# Substitutions in a nanobody designed against a plasmid stabilization protein

The target is a plasmid stabilization protein from Gammaproteobacteria, or possibly one domain of it.

Target sequence: MQIEWLGKALNNLEEEISYIANDDPETARVVLQRIHDSLVLLRDNPALGQPGRIHGTRELIVPNTRYLIPYRVKPQIQQIQILRLFHTSRKLPKRW

Starting nanobody (VHH), numbered sequentially along the chain: QVQLVESGGGSVQAGGSLRLSCAASGRIPSDGPMAWFRQAPGKERENVAVIIGESGFLYYAESVKGRFTISRDNAKNTVYLQMNSLKPEDTAVYYCAASDSSGIFRVRESYYDYWGQGTQVTVSS

Every structure and every effect on binding described here comes from computation rather than experiment.

## Round 1. Gly56Lys

The binder substitution Gly56Lys is evaluated, and the predicted verdict is a loss. Gly56, in CDR2, forms a backbone hydrogen bond with target strand residue Ile3, whereas the lysine variant cannot be placed reliably. The loop may need glycine's flexibility or small size here. The starting design remains the parent sequence.

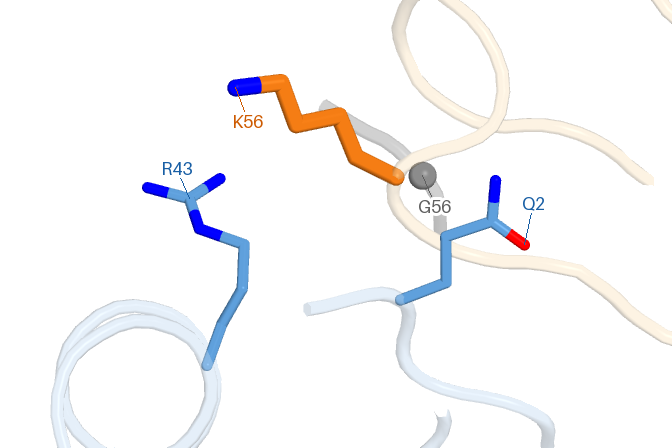
Gly56Lys near target Gln2 and Arg43, with the old side chain in gray, the new one in orange and target residues in blue. The close-ups each come from a single predicted structure, whose polar contacts are dashed; the discussion ignores those that don't recur across predictions.

## Round 2. Ile104Ala

In the Ile104Ala variant, the modelled interaction with the target is weakened. Ile104, in CDR3, rests against target helix residue Leu32. With alanine the binding mode becomes uncertain, plausibly because a methyl group supplies too little hydrophobic surface. The substitution is discarded.

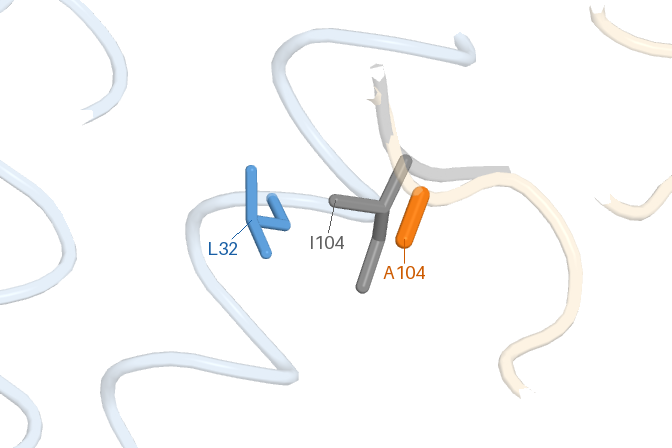
Ile104Ala near target Leu32, with the variant laid onto the earlier design's pose.

## Round 3. Arg108Lys

The binder is changed by Arg108Lys, with no net effect on predicted binding. Arg108, in CDR3, forms a salt bridge with target Glu14, which lysine only grazes despite keeping the charge. This particular bridge seems to contribute little, and the parent sequence is unchanged.

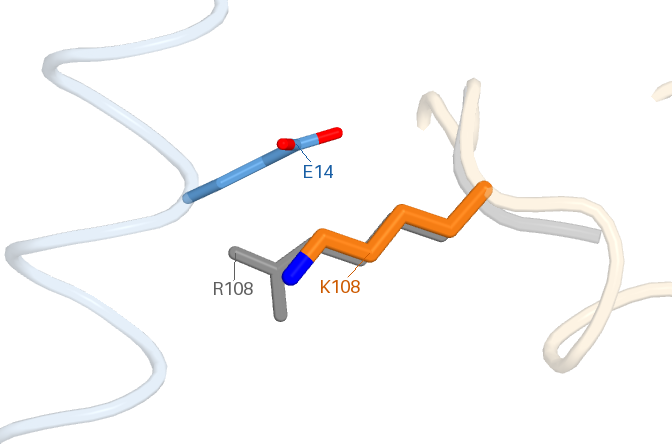
Arg108Lys near target Glu14.

## Round 4. Phe105Pro

Relative to the parent sequence, Phe105Pro greatly improves predicted binding. Phe105, in CDR3, contacts target Trp5 and Leu10, while proline keeps only Trp5. Neighbouring Ile104, however, now also reaches target Trp5, Leu13 and His36. The binder gives up a Ser55 hydrogen bond to target Arg43, the Gly56 backbone bond to Ile3 and the Val107 contact with Leu10.

Proline restricts the backbone and may hold CDR3 in a shape that seats residue 104 more deeply, outweighing these losses. This variant becomes the parent sequence.

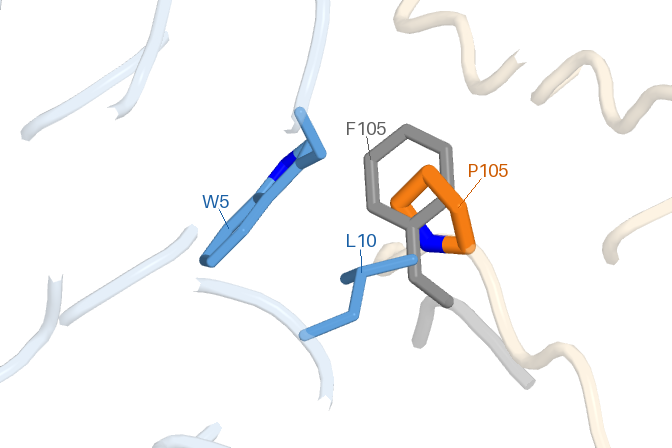
Phe105Pro near target Trp5 and Leu10.

## Round 5. Pro105Leu

For Pro105Leu, the predicted verdict is a large loss. Leucine touches target Leu10 as well as Trp5, and binder Asp31 gains a hydrogen bond to target His36, but Ile104 loses Trp5. Loop shape therefore appears to matter more than the extra contacts. Proline is retained.

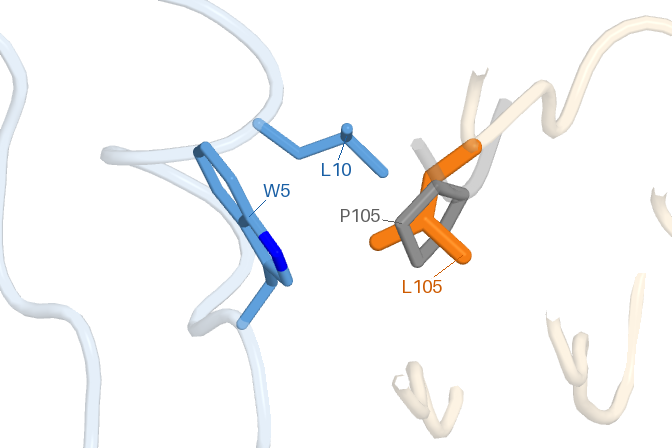
Pro105Leu near target Trp5 and Leu10.

## Round 6. Ile104Gly

In the Ile104Gly variant, the computed interaction is greatly weakened. Isoleucine lies against target Trp5, Leu13, Leu32 and His36, and no dependable complex emerges without it. Like alanine, glycine probably leaves this largely hydrophobic patch unfilled, and it may also loosen the loop. Isoleucine stays.

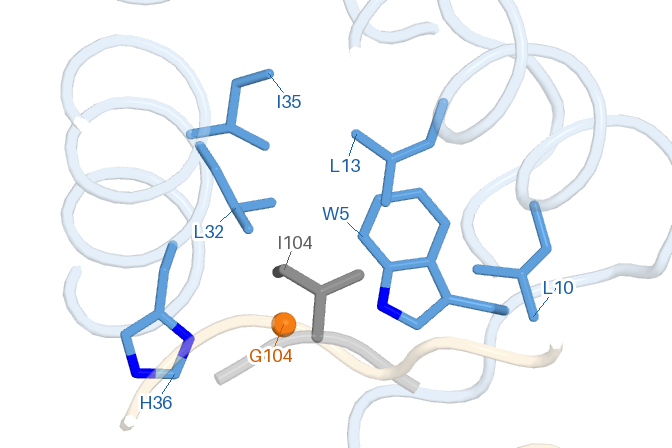
Ile104Gly near target Trp5, Leu10, Leu13, Leu32, Ile35 and His36.

## Round 7. Phe57Ala

The binder is changed by Phe57Ala, and predicted binding is impaired. In CDR2, Phe57 spans target Ile3 and helix residues His36, Leu39 and Val40, whereas alanine reaches only Ile3.

New contacts appear elsewhere: the backbones of binder Gly56 and Gly103 hydrogen-bond to target Gln2 and His36, respectively, and Ile104 meets target Ile35. These apparently cannot replace the ring's broad nonpolar surface, so phenylalanine is kept.

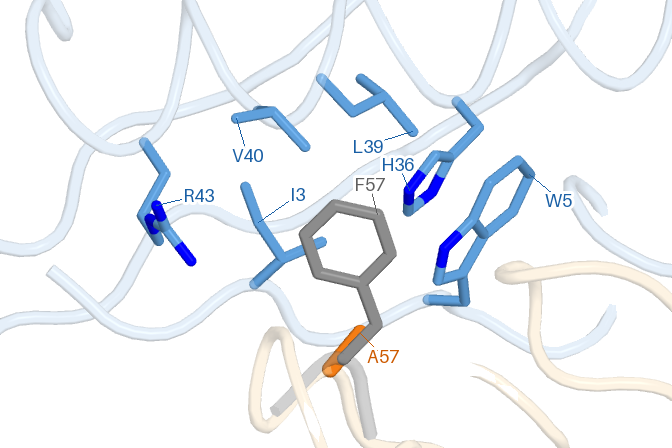
Phe57Ala near target Ile3, Trp5, His36, Leu39, Val40 and Arg43.

## Round 8. Ile104Lys

Compared with the parent sequence, Ile104Lys sharply reduces predicted binding. The isoleucine packing against target Trp5, Leu13, Leu32 and His36 gives way to an uncertain arrangement. Lysine is long enough, but burying its charge among these residues would probably be costly. It is not adopted.

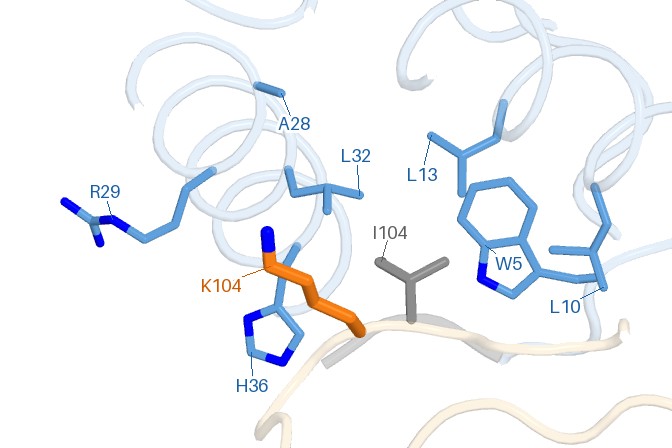
Ile104Lys near target Trp5, Leu13, Leu32 and His36, with the variant laid onto the earlier design's pose.

## Round 9. Tyr111Arg

The predicted verdict on Tyr111Arg is a large loss. Tyr111, in CDR3, only brushes target Glu14, yet the arginine variant has no well-defined placement, even though its charge complements glutamate. So slight a contact does not explain the result; the ring may instead support the loop. Tyrosine remains.

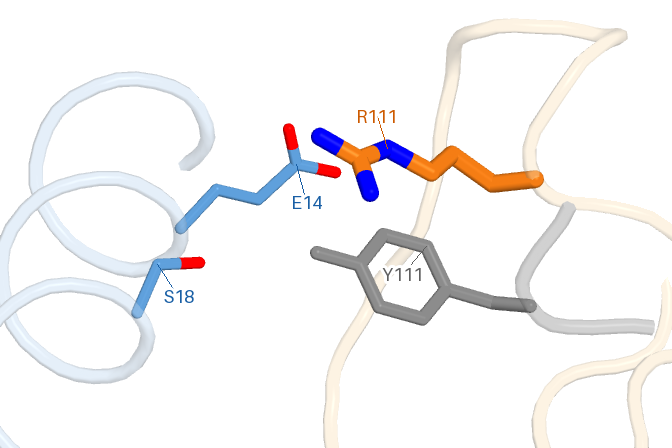
Tyr111Arg near target Glu14 and Ser18.

## Round 10. Arg106Leu

In the Arg106Leu variant, the modelled interaction is much weaker. In the parent sequence, CDR3 residue Arg106 forms a salt bridge with target Glu14, whereas leucine merely skims Leu13 and Glu14.

Binder Ile104 gains target Ile35, and Val107 and Arg108 make new contacts with Glu14, but Ser55 loses its backbone bond to Arg43 and Tyr59 leaves Leu6 and Gly7. Losing the charge pair is the likely cause, and arginine is retained.

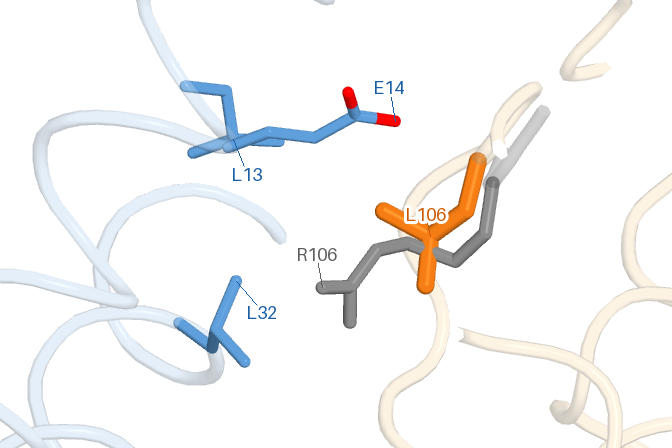
Arg106Leu near target Leu13, Glu14 and Leu32.

## Round 11. Pro105Tyr

Introducing Pro105Tyr severely impairs predicted binding. Proline sits against target Trp5, while the tyrosine variant yields no trustworthy model of the complex. As with phenylalanine and leucine, a larger side chain seems a poor exchange for proline's backbone constraint. The parent sequence stands.

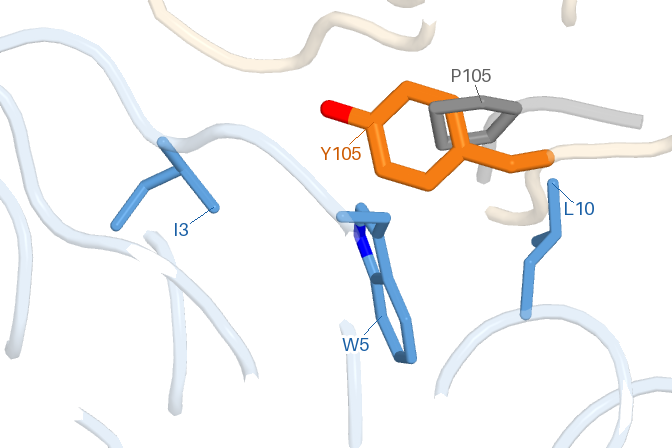
Pro105Tyr near target Ile3, Trp5 and Leu10.

## Round 12. Pro105His

Relative to the parent sequence, Pro105His greatly reduces computed binding. The proline contact with target Trp5 is again replaced by an unresolved binding mode. Histidine presumably releases the same constraint while bringing a polar ring to a nonpolar surface. It is discarded.

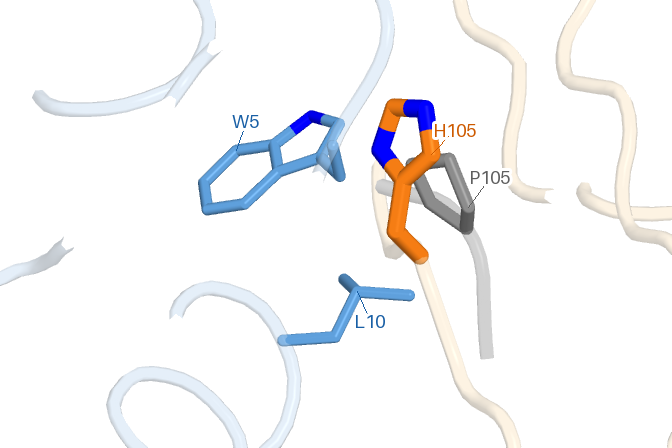
Pro105His near target Trp5 and Leu10.

## Round 13. Arg108His

For Arg108His, the predicted verdict is neutral. The salt bridge to target Glu14 disappears, histidine makes no persistent contact with the target, and binder Tyr59 loses target Gly7. Together with the lysine variant, this suggests that the bridge from position 108 is dispensable. The parent sequence keeps arginine.

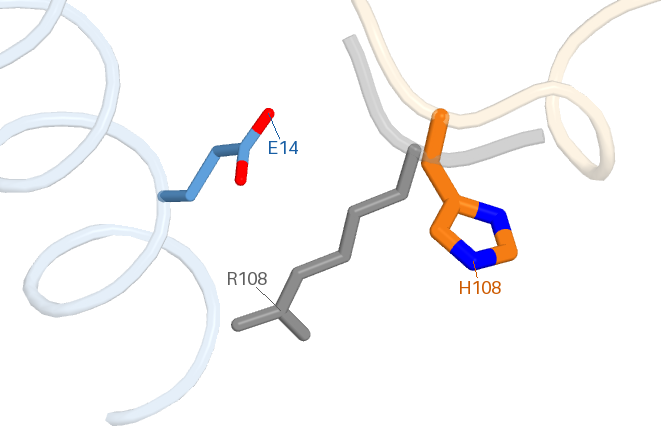
Arg108His near target Glu14.

## Round 14. Arg106Ser

In the Arg106Ser variant, the predicted interaction is greatly weakened. Serine hydrogen-bonds to target Glu14 in place of the salt bridge, and binder Ile104 loses target Trp5 and His36. A short, neutral donor seems unable to replace arginine, which may also help position the loop. Serine is not carried forward.

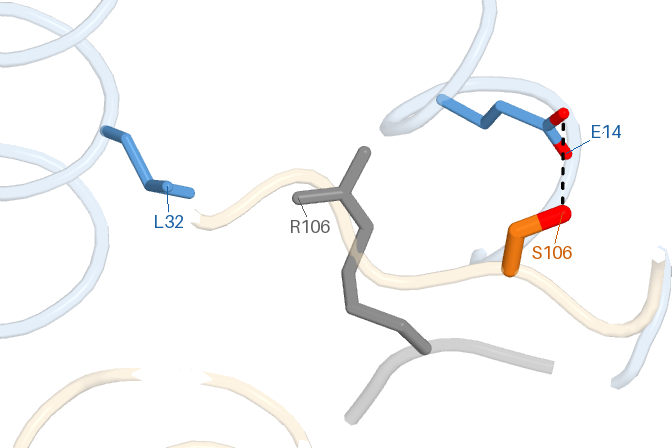
Arg106Ser near target Glu14 and Leu32.

## Round 15. Tyr59Arg

The binder is changed by Tyr59Arg, and a large impairment of predicted binding follows. Tyr59, in CDR2, covers target Leu6, Gly7 and Leu10, where a strand leads into a helix. With arginine the complex cannot be modelled reliably, perhaps because this uncharged surface suits a flat ring better than a flexible cation. Tyrosine is kept.

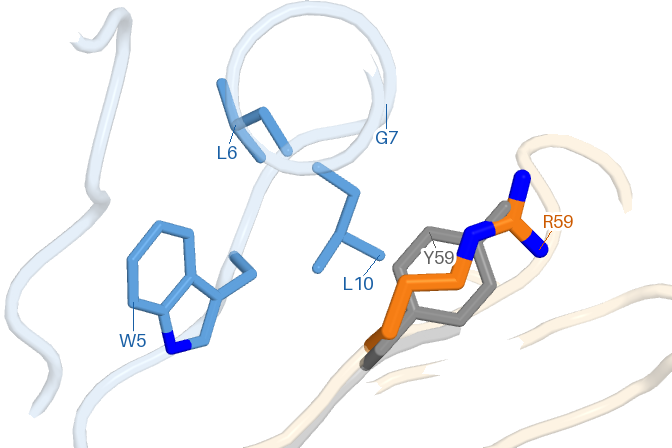
Tyr59Arg near target Trp5, Leu6, Gly7 and Leu10.

## Round 16. Ser55Glu

Compared with the parent sequence, Ser55Glu reduces predicted binding. Ser55, in CDR2, hydrogen-bonds through its backbone to target Arg43. Glutamate forms no salt bridge there, making only marginal contact with Met1, Gln2 and Arg43.

Binder Gly56 regains its backbone bond to target Ile3, and the Gly103 backbone bonds to His36, but these apparently do not compensate. Serine remains.

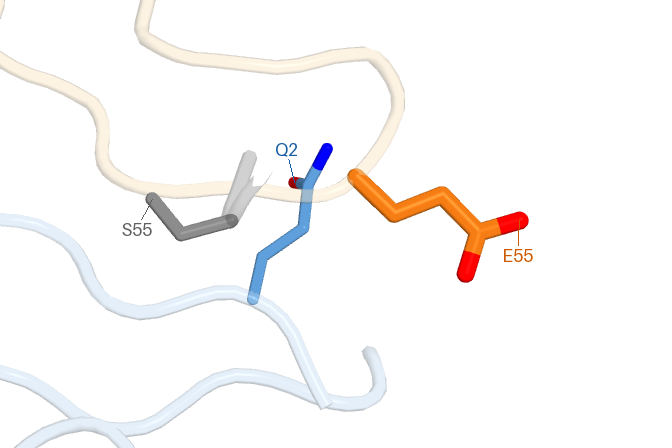
Ser55Glu near target Gln2, with the old binder laid onto the new pose.

## Round 17. Tyr111Asn

The predicted verdict on Tyr111Asn is a large loss. Asparagine, like tyrosine, lies at the fringe of target Glu14, and binder Ser55 loses its backbone bond to target Arg43. These changes hardly explain so large an effect, although both replacements at 111 are consistent with a structural role for the ring. The parent sequence is unchanged.

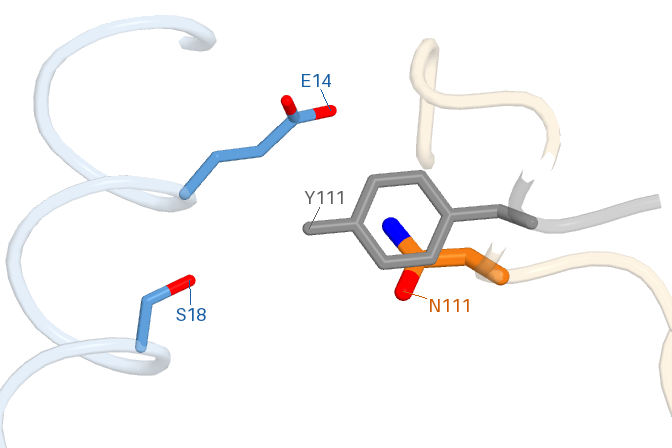
Tyr111Asn near target Glu14 and Ser18.

## Round 18. Arg106Asn

In the Arg106Asn variant, the computed interaction is much weaker. Asparagine lies against target Glu14 but cannot form a salt bridge, and no other contacts change. Leucine, serine and asparagine all lack arginine's charge and reach, which probably accounts for their shared outcome. Arginine stays.

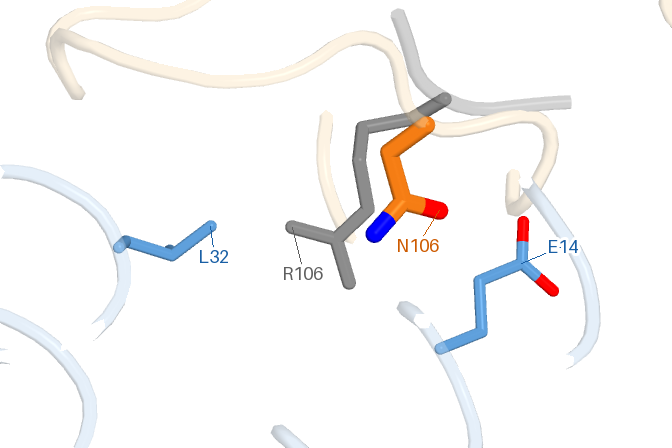
Arg106Asn near target Glu14 and Leu32.

## Round 19. Ile104Leu

The binder is changed by Ile104Leu, and predicted binding is enhanced. Leucine keeps target Trp5, Leu13 and His36 while exchanging Leu32 for Ile35, and binder Tyr111 now settles against target Glu14. Leucine preserves the size and hydrophobicity of isoleucine but branches farther from the backbone, which may fit the patch better. This variant becomes the parent sequence.

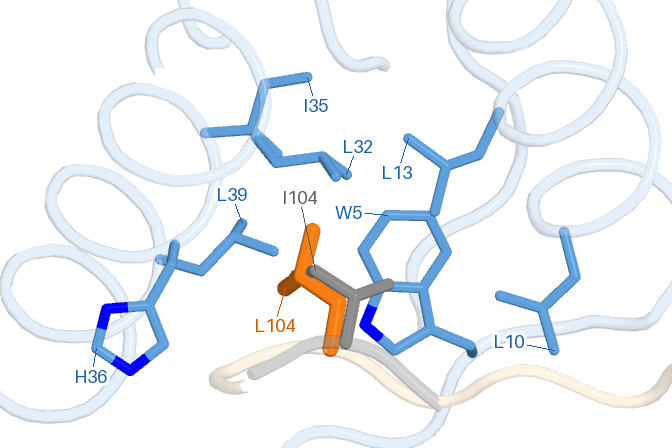
Ile104Leu near target Trp5, Leu10, Leu13, Leu32, Ile35, His36 and Leu39.

## What the predictions favor for this target

The best design is Ile104Leu/Phe105Pro, which is predicted to bind far better than the starting nanobody and has a confidently modelled interface.

Final sequence: QVQLVESGGGSVQAGGSLRLSCAASGRIPSDGPMAWFRQAPGKERENVAVIIGESGFLYYAESVKGRFTISRDNAKNTVYLQMNSLKPEDTAVYYCAASDSSGLPRVRESYYDYWGQGTQVTVSS

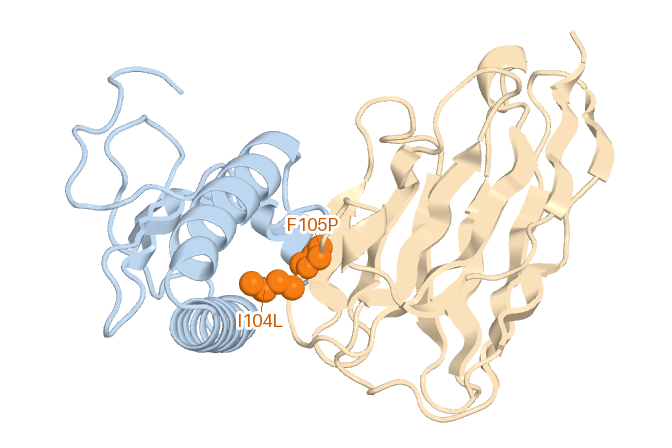
The final complex, with the target in pale blue, the binder in pale orange and side chains that differ from the start as orange spheres.

In CDR3, the predictions favor a branched hydrophobic residue at 104, preferably leucine, against target Trp5, Leu13, Ile35 and His36. Proline is preferred at 105, where it contacts target Trp5 and Leu10 in the final model and probably shapes the loop. Position 106 favors arginine paired with target Glu14, and 111 favors tyrosine, which in the final model also hydrogen-bonds to Glu14. Position 108 tolerates lysine or histidine.

In CDR2, the predictions favor aromatic side chains at 57, against target Ile3, Leu39 and Val40, and at 59, against Leu6, Gly7 and Leu10. Between them, binder Leu58, which was not varied, pairs its backbone with target Ile3 and Trp5. The small residues Ser55 and Gly56 fare better than the long, charged replacements tried.

The models argue against shrinking the side chains at 57 or 104, placing positive charge at 59 or 104, neutralizing 106, and replacing Pro105 or Tyr111. Overall, they favor close nonpolar packing from a constrained loop, supported by backbone pairing and a well-placed salt bridge to target Glu14.